# Designing an antibody Fv against an AsnC family regulator

The target was an AsnC family transcriptional regulator from Sulfitobacter, possibly just one domain of it.

Target sequence: MSTCVFIQIRCRPGTTYKVAEAITLREIHSELYSTSGDFDLMMKAYIPSDKDVGVYINDNLLDIEGIERSLTTMTFKVF

Starting Fv: VH: QVQLVESGAEVKKPGSSVKVSCKASGGNFLKHALSWVRQAPGRGLEWMGRFGIRRRTANYAQNFPGRVTITADKSTSTVYMELRSLTSDDTAVYYCARISNSLSLDVWGQGTMVTVSS VL: AIRMTQSPSTLSASVGDRVTITCRASQTIDSSLAWYQQKPGKAPKLLIYDASKLHSGVPSRFSGSGSGTEFTLTISSLQPDDFATYYCQQYYLFTPPTFGQGTRLEIK

Structure prediction before any mutation:
Amino acid sequence: MSTCVFIQIRCRPGTTYKVAEAITLREIHSELYSTSGDFDLMMKAYIPSDKDVGVYINDNLLDIEGIERSLTTMTFKVF
Amino acid sequence: QVQLVESGAEVKKPGSSVKVSCKASGGNFLKHALSWVRQAPGRGLEWMGRFGIRRRTANYAQNFPGRVTITADKSTSTVYMELRSLTSDDTAVYYCARISNSLSLDVWGQGTMVTVSS
Amino acid sequence: AIRMTQSPSTLSASVGDRVTITCRASQTIDSSLAWYQQKPGKAPKLLIYDASKLHSGVPSRFSGSGSGTEFTLTISSLQPDDFATYYCQQYYLFTPPTFGQGTRLEIK
Repeated sequence: MSTCVFIQIRCRPGTTYKVAEAITLREIHSELYSTSGDFDLMMKAYIPSDKDVGVYINDNLLDIEGIERSLTTMTFKVF
Repeated sequence: QVQLVESGAEVKKPGSSVKVSCKASGGNFLKHALSWVRQAPGRGLEWMGRFGIRRRTANYAQNFPGRVTITADKSTSTVYMELRSLTSDDTAVYYCARISNSLSLDVWGQGTMVTVSS
Repeated sequence: AIRMTQSPSTLSASVGDRVTITCRASQTIDSSLAWYQQKPGKAPKLLIYDASKLHSGVPSRFSGSGSGTEFTLTISSLQPDDFATYYCQQYYLFTPPTFGQGTRLEIK
């Protein structure tokens, strides 16, 4: 079982595609896009339901070199 | 502290296969992909491929066409590299190495010597 | 594949010397370059990542510089422990990683 979340990621200037490659090598994403606006990447991810979402993201995403901040949007129901 | 421990040295005949293991300890096994890198005696380092453990995704160097298979056993935190159709040119030390937060290779196994001779 | 070329192939130096090793890429790799130290019979050890960032536990006499196609590793004051072979490695986006051929640093 897993929880679907959307994570927007802000990267240091010039690091966005390196961060994207690091995410893909960790295989933590379902989908990953570069975006305009206040954030540089949008990630769809499925978090194992036996894991705390915040701890999982901290341990598996946020130590990637180049990430400045992130914003996680929880989901509740799929239609 | 993450450590990578490889299997022991092997002597093989031409045409056979070798399977080297790399056991990870002291970290989150699923989090980091691993690379395999070899070094022939007195020679430089040669990237062979990498393996994403979470989804078991392999990417291989083109100079080993069809000869390399990388797999993992999540229950034992072990990654395996199998090299088939050995020749004397495959005599080398085989390293596993972890792909870091910055994509460099920050933790290395001690190396496995594979000698191919008749 | 991106070819990495190191120079010199062999360098003789004395304890206390300032040493510079260069690495050139056949195309731009931005700053996606690491330096490794390898002693005989041992695995390589990461020194520098992202061209200029010092890996944890590495002495501050080691430094890296460069971007694009030309990179240097500098040892400001050689110590006995520094006699080894040094490799650069590129990890530029969407390319197979490749290593330089190595630079052997020998005692004079």

The site comprised a helical stretch from Y17 to R26, the following loop around E27, and a second patch from Y56 to E65. H: and L: mark the binder's heavy and light chains, each numbered sequentially; unprefixed residues are the target's. All structures and binding outcomes were predicted by computer, not measured. Each trial modified the incumbent, the best design so far.

## Trial 1: A to P at position H:33, S to D at H:102

H:A33 grazed L25, and H:S102 lay against E65. The variant was dropped, predicted to bind worse. Proline packed on L25, but aspartate only brushed K18 and E65, and H:N101 lost its backbone hydrogen bond to E65. Repulsion between the acids may have contributed.

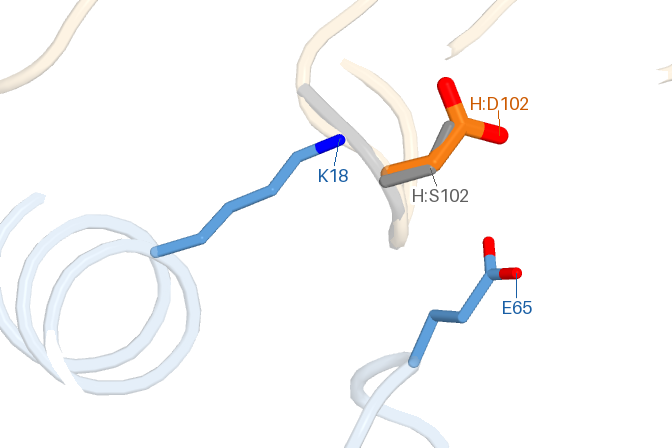
S to D at H:102 with K18 and E65; in close-ups, old side chains are gray, new ones orange and target residues blue. Here and below, any dashes link polar atoms that lie close in one sampled model; the text goes by what most predictions agree on, which may be fewer bonds.

## Trial 2: R to Q at position H:54

This CDR-H2 arginine packed on E27 and I28 and hydrogen-bonded to Y56, N60 and the R26 backbone. Given glutamine, the variant was expected to fall short of the incumbent. Only the E27 contacts survived, suggesting that bridging both patches took arginine's reach and multiple donors.

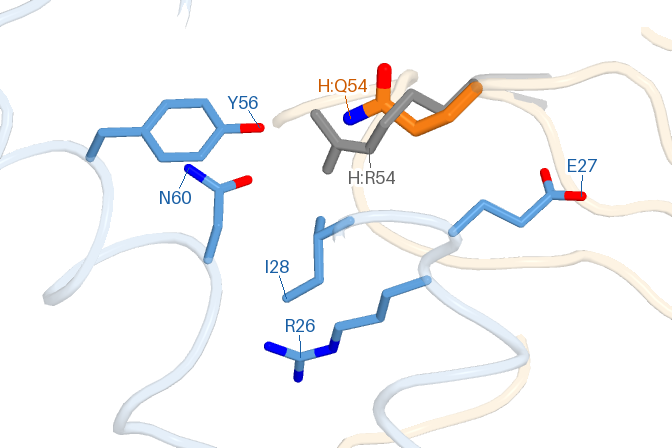
R to Q at H:54 with R26, E27, I28, Y56 and N60.

## Trial 3: R to A at position H:55, L to N at H:103

H:R55 hydrogen-bonded to the backbones of E27 and H29, while H:L103 rested on E21 and A22. Predicted affinity worsened. Alanine lost the side-chain hydrogen bonds, and polar asparagine kept only A22. Either loss could have been responsible.

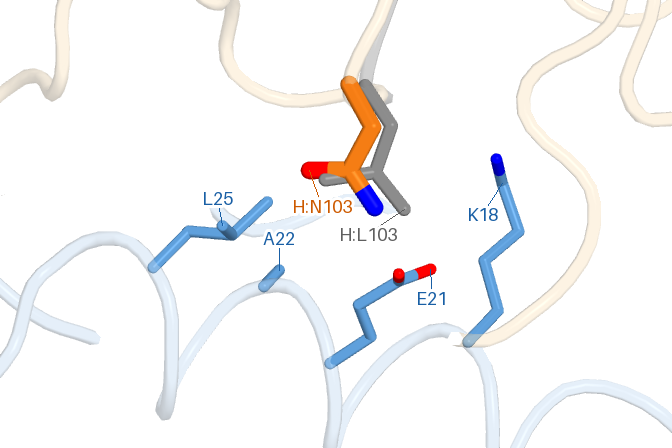
L to N at H:103 with K18, E21, A22 and L25.

## Trial 4: R to K at position H:50, R to H at H:54, Y to M at L:49, Y to R at L:91

H:R50 packed on L25, H:R54 bridged the patches, L:Y49 skimmed E65 and L:Y91 leaned on K18. This variant was discarded, predicted to bind far worse. Lysine retained L25, but histidine held only E27, and both light-chain positions lost touch. The broken bridge probably contributed, as in trial 2.

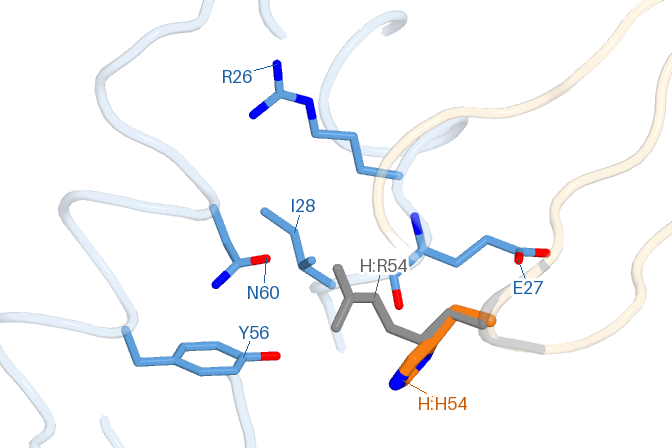
R to H at H:54 with R26, E27, I28, Y56 and N60.

## Trial 5: N to D at position H:101, L to I at H:103

In CDR-H3, H:N101 hydrogen-bonded to R26 and the backbones of D63 and E65, and H:L103 covered E21 and A22. The pair was expected to trail the incumbent. Aspartate formed a salt bridge with R26 but lost the backbone bonds and sat near negative D63, plausibly a poor trade. Isoleucine shifted from E21 to L25.

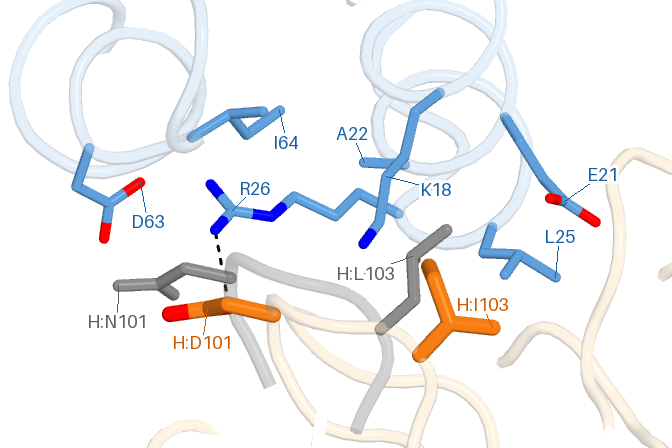
N to D at H:101 and L to I at H:103 with E21, A22, L25, R26 and D63.

## Trial 6: K to Q at position H:31, G to R at H:52

H:K31 formed a salt bridge with D63, bonded to the D59 backbone and packed on R26 despite their like charges. H:G52 scarcely reached L25 and E27. Modelled affinity declined. Arginine packed on both and bonded to the T24 backbone, though H:I53 and H:R54 lost backbone bonds to E27. Glutamine hydrogen-bonded to R26 and D59 but gave up the salt bridge, a possible cause.

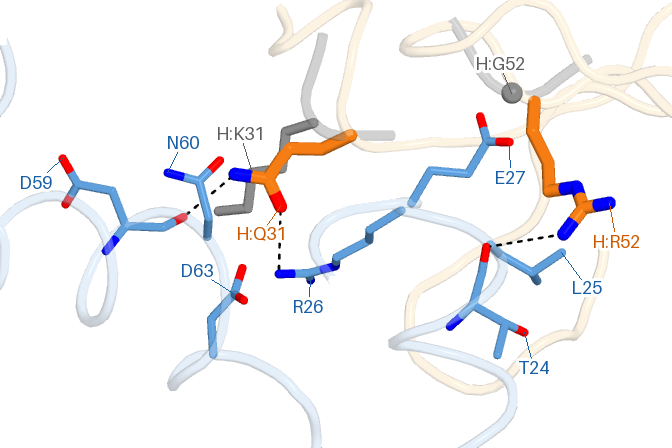
K to Q at H:31 and G to R at H:52 with T24, L25, R26, E27, D59 and D63.

## Trial 7: P to S at position L:97

This CDR-L3 proline had no lasting target contact. The prediction was no gain, no loss, so the incumbent stayed. Serine made no contact either, which probably explained the tolerance.

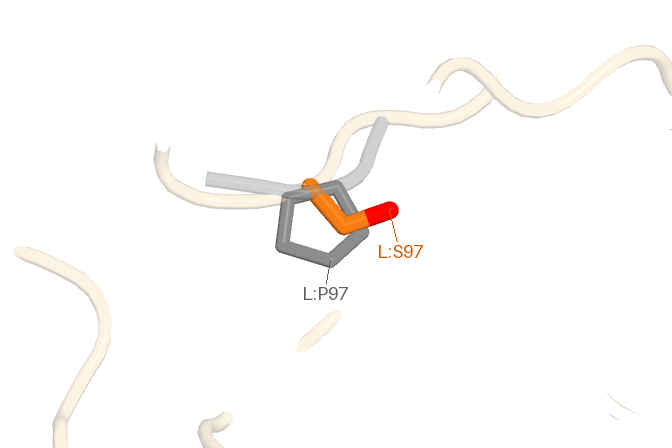
P to S at L:97, with no target residue near enough to draw.

## Trial 8: K to S at position H:31, L to V at H:103

The lysine engaged R26, D59 and D63; the leucine, E21 and A22. Given these changes, the variant was expected to fall far below the incumbent. The model could not place it reliably on the target, so contacts offered no explanation, though two interface side chains had been shortened.

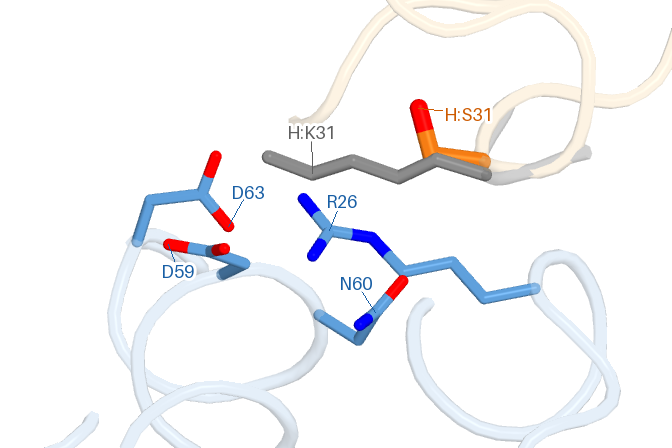
K to S at H:31 with R26, D59, N60 and D63.

## Trial 9: S to N at position H:102

The serine lay against E65. Predicted affinity improved, and this variant became the incumbent. Asparagine also packed on E65, while H:N101 lost its bond to R26. The contacts did not explain the gain, although a larger, uncharged side chain may have fitted better beside the acid.

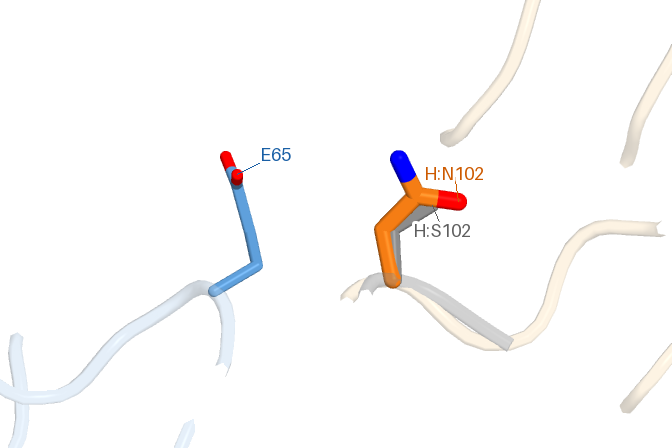
S to N at H:102 with E65.

## Trial 10: K to R at position H:31, T to I at H:57

H:K31 paired with D63, and H:T57 hydrogen-bonded to E27. The variant was dropped, predicted to bind far worse. Arginine reproduced lysine's contacts, whereas isoleucine, lacking a hydroxyl, merely brushed E27, and H:R54 slipped off I28. That pointed toward H:57 without clearing the arginine.

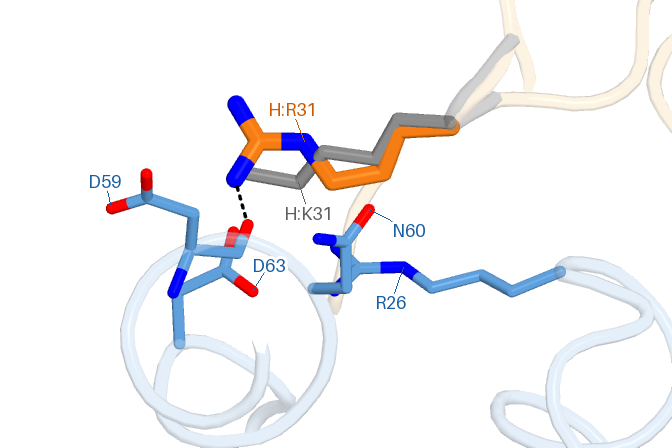
K to R at H:31 with R26, D59, N60 and D63.

## Trial 11: L to G at position H:103

The leucine now packed on K18, E21 and A22. With glycine, the variant was expected to fall well short of the incumbent. The position lost contact, and H:N101 let go of D63. Leucine's nonpolar bulk probably seated CDR-H3 against the helix.

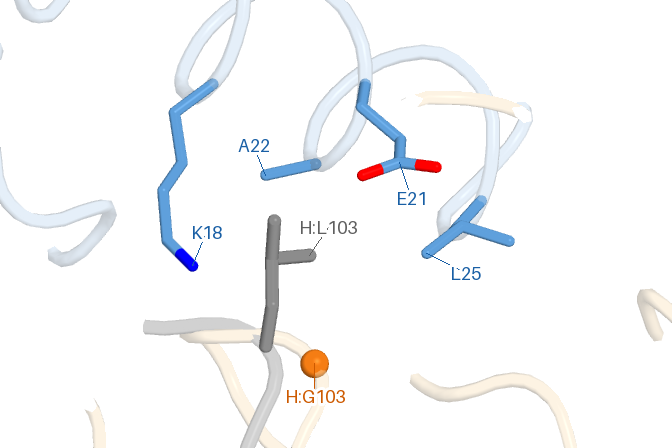
L to G at H:103 with K18, E21, A22 and L25.

## Trial 12: K to L at position H:31, R to L at H:56, N to Y at H:101, S to R at L:31

H:K31 and H:N101 both held D63, while H:R56 grazed E27 and L:S31 grazed K18. Computed affinity worsened sharply. H:L31 packed on N60 and H:Y101 on E65, H:L56 stayed marginal, and L:R31 made no steady contact. Losing both polar links to D63 was a likely cost.

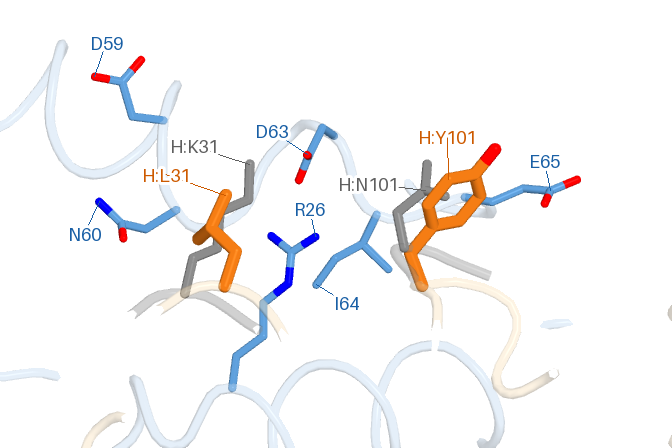
N to Y at H:101 and K to L at H:31 with R26, D59, N60, D63 and E65.

## Trial 13: G to R at position H:52, F to W at L:94

H:G52 skimmed L25 and E27, while L:F94 packed on E21 and bonded to it through its own backbone. The variant was a keeper, predicted to bind better, and became the incumbent. Arginine repeated its trial 6 contacts, this time with H:K31 intact, and tryptophan added A20. Both apparently covered more of the helix, but neither was tested alone.

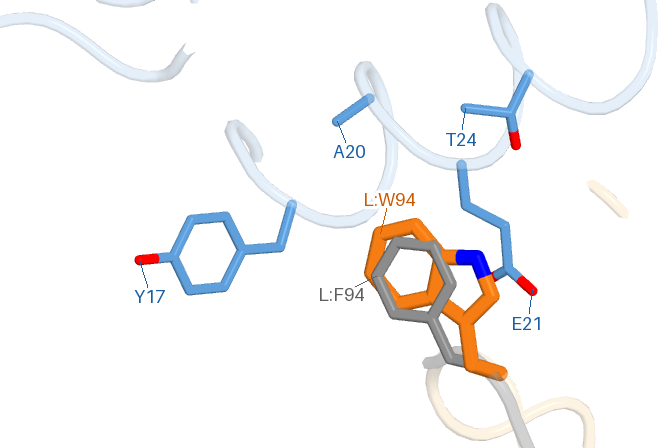
F to W at L:94 with Y17, A20, E21 and T24.

## Trial 14: I to P at position H:53, D to R at L:30

H:I53 hardly met E27, and L:D30 had no stable contact. The variant was expected to equal the incumbent and was not retained. Neither replacement engaged the target. Nearby, H:R52 gained a salt bridge with E27 and H:R54 regained I28, without evident net benefit.

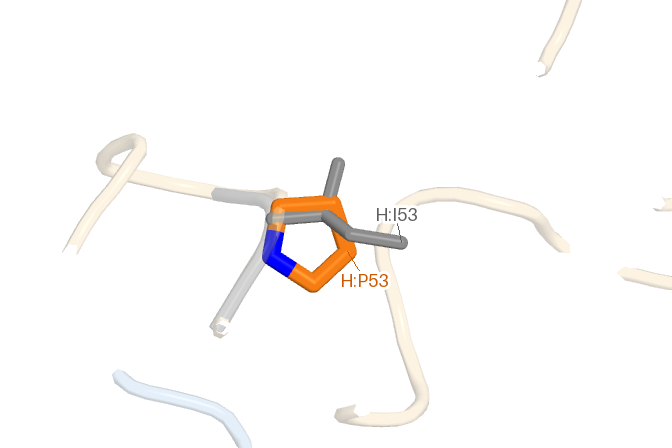
I to P at H:53, with no target residue near enough to draw.

## Trial 15: S to Y at position L:31

This CDR-L1 serine lightly touched K18. Predicted affinity held about level, and the incumbent stayed. Tyrosine packed on K18 and hydrogen-bonded to the G14 backbone, a reminder that extra contacts need not help.

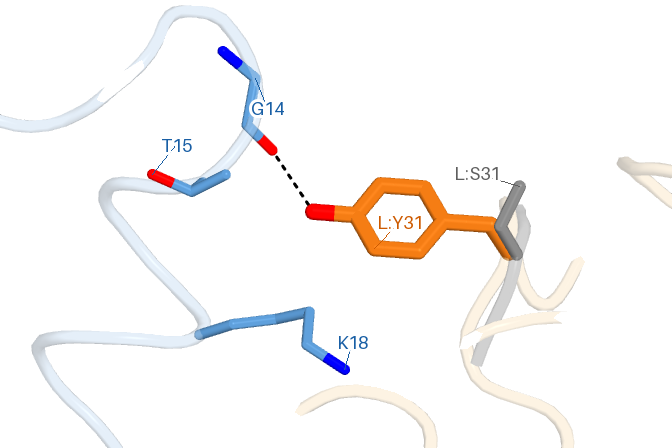
S to Y at L:31 with G14, T15 and K18.

## Trial 16: H to Y at position H:32, I to P at H:53, R to S at H:56, Y to W at L:49

All four residues made only glancing contact: H:H32 with R26, H:I53 and H:R56 with E27, and framework L:Y49 with E65. The variant was kept as the new incumbent, predicted to bind better. Tryptophan packed on E65, which lost its salt bridge to L:K53, while the heavy-chain replacements touched little or nothing. The H:R52 and H:R54 gains of trial 14 recurred, and L:S31 bonded to K18. The larger ring may have helped, but no change was isolated.

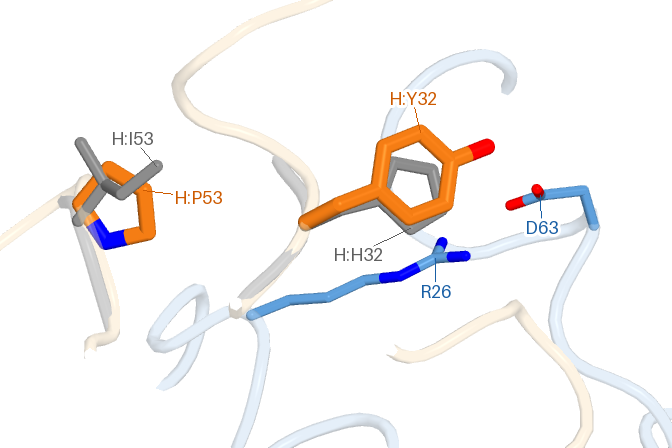
H to Y at H:32 and I to P at H:53 with R26 and D63.

## Trial 17: L to M at position H:30

This leucine just reached R26. The variant was expected to match the incumbent, which stayed. Methionine made no lasting contact, suggesting a peripheral position.

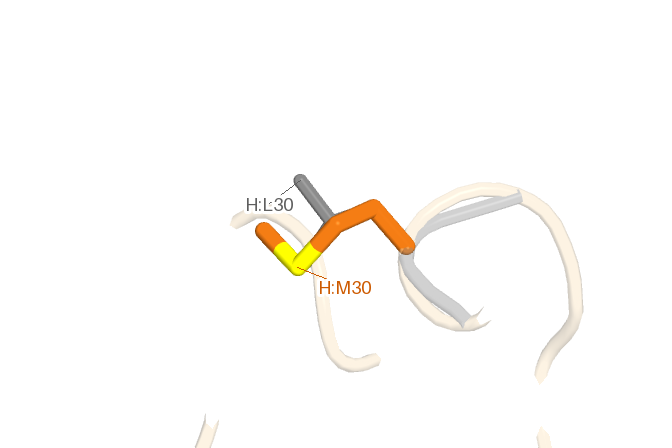
L to M at H:30, with no target residue near enough to draw.

## The final design

The best design came from trial 16 and also carried the changes of trials 9 and 13. It was predicted to bind far better than the start, with a confidently modelled interface.

Final Fv: VH: QVQLVESGAEVKKPGSSVKVSCKASGGNFLKYALSWVRQAPGRGLEWMGRFRPRRSTANYAQNFPGRVTITADKSTSTVYMELRSLTSDDTAVYYCARISNNLSLDVWGQGTMVTVSS VL: AIRMTQSPSTLSASVGDRVTITCRASQTIDSSLAWYQQKPGKAPKLLIWDASKLHSGVPSRFSGSGSGTEFTLTISSLQPDDFATYYCQQYYLWTPPTFGQGTRLEIK

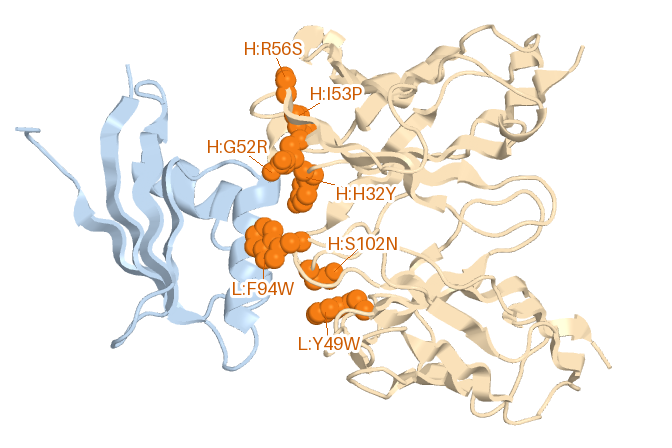
The final complex, with the target pale blue, the binder pale orange and side chains differing from the start as orange spheres.

## What this target wants

Around E27, the predictions favored long hydrogen-bond donors: arginine at H:54, reaching Y56 and N60, supported by H:R52, H:R55 and the hydroxyl of H:T57. Along the D63 to E65 loop, they favored lysine at H:31 and neutral asparagines at H:101 and H:102.

Against the helix, they favored nonpolar bulk at H:103, where leucine stayed, and the best design added tryptophans at L:94, on A20, E21 and T24, and at L:49, on E65. L:D50 supplied a salt bridge to K18.

The predictions argued against shortening H:54 or removing the H:103 side chain. Less certainly, because other changes came along, they disfavored replacing H:K31 or H:T57 and placing acids at H:101 or H:102.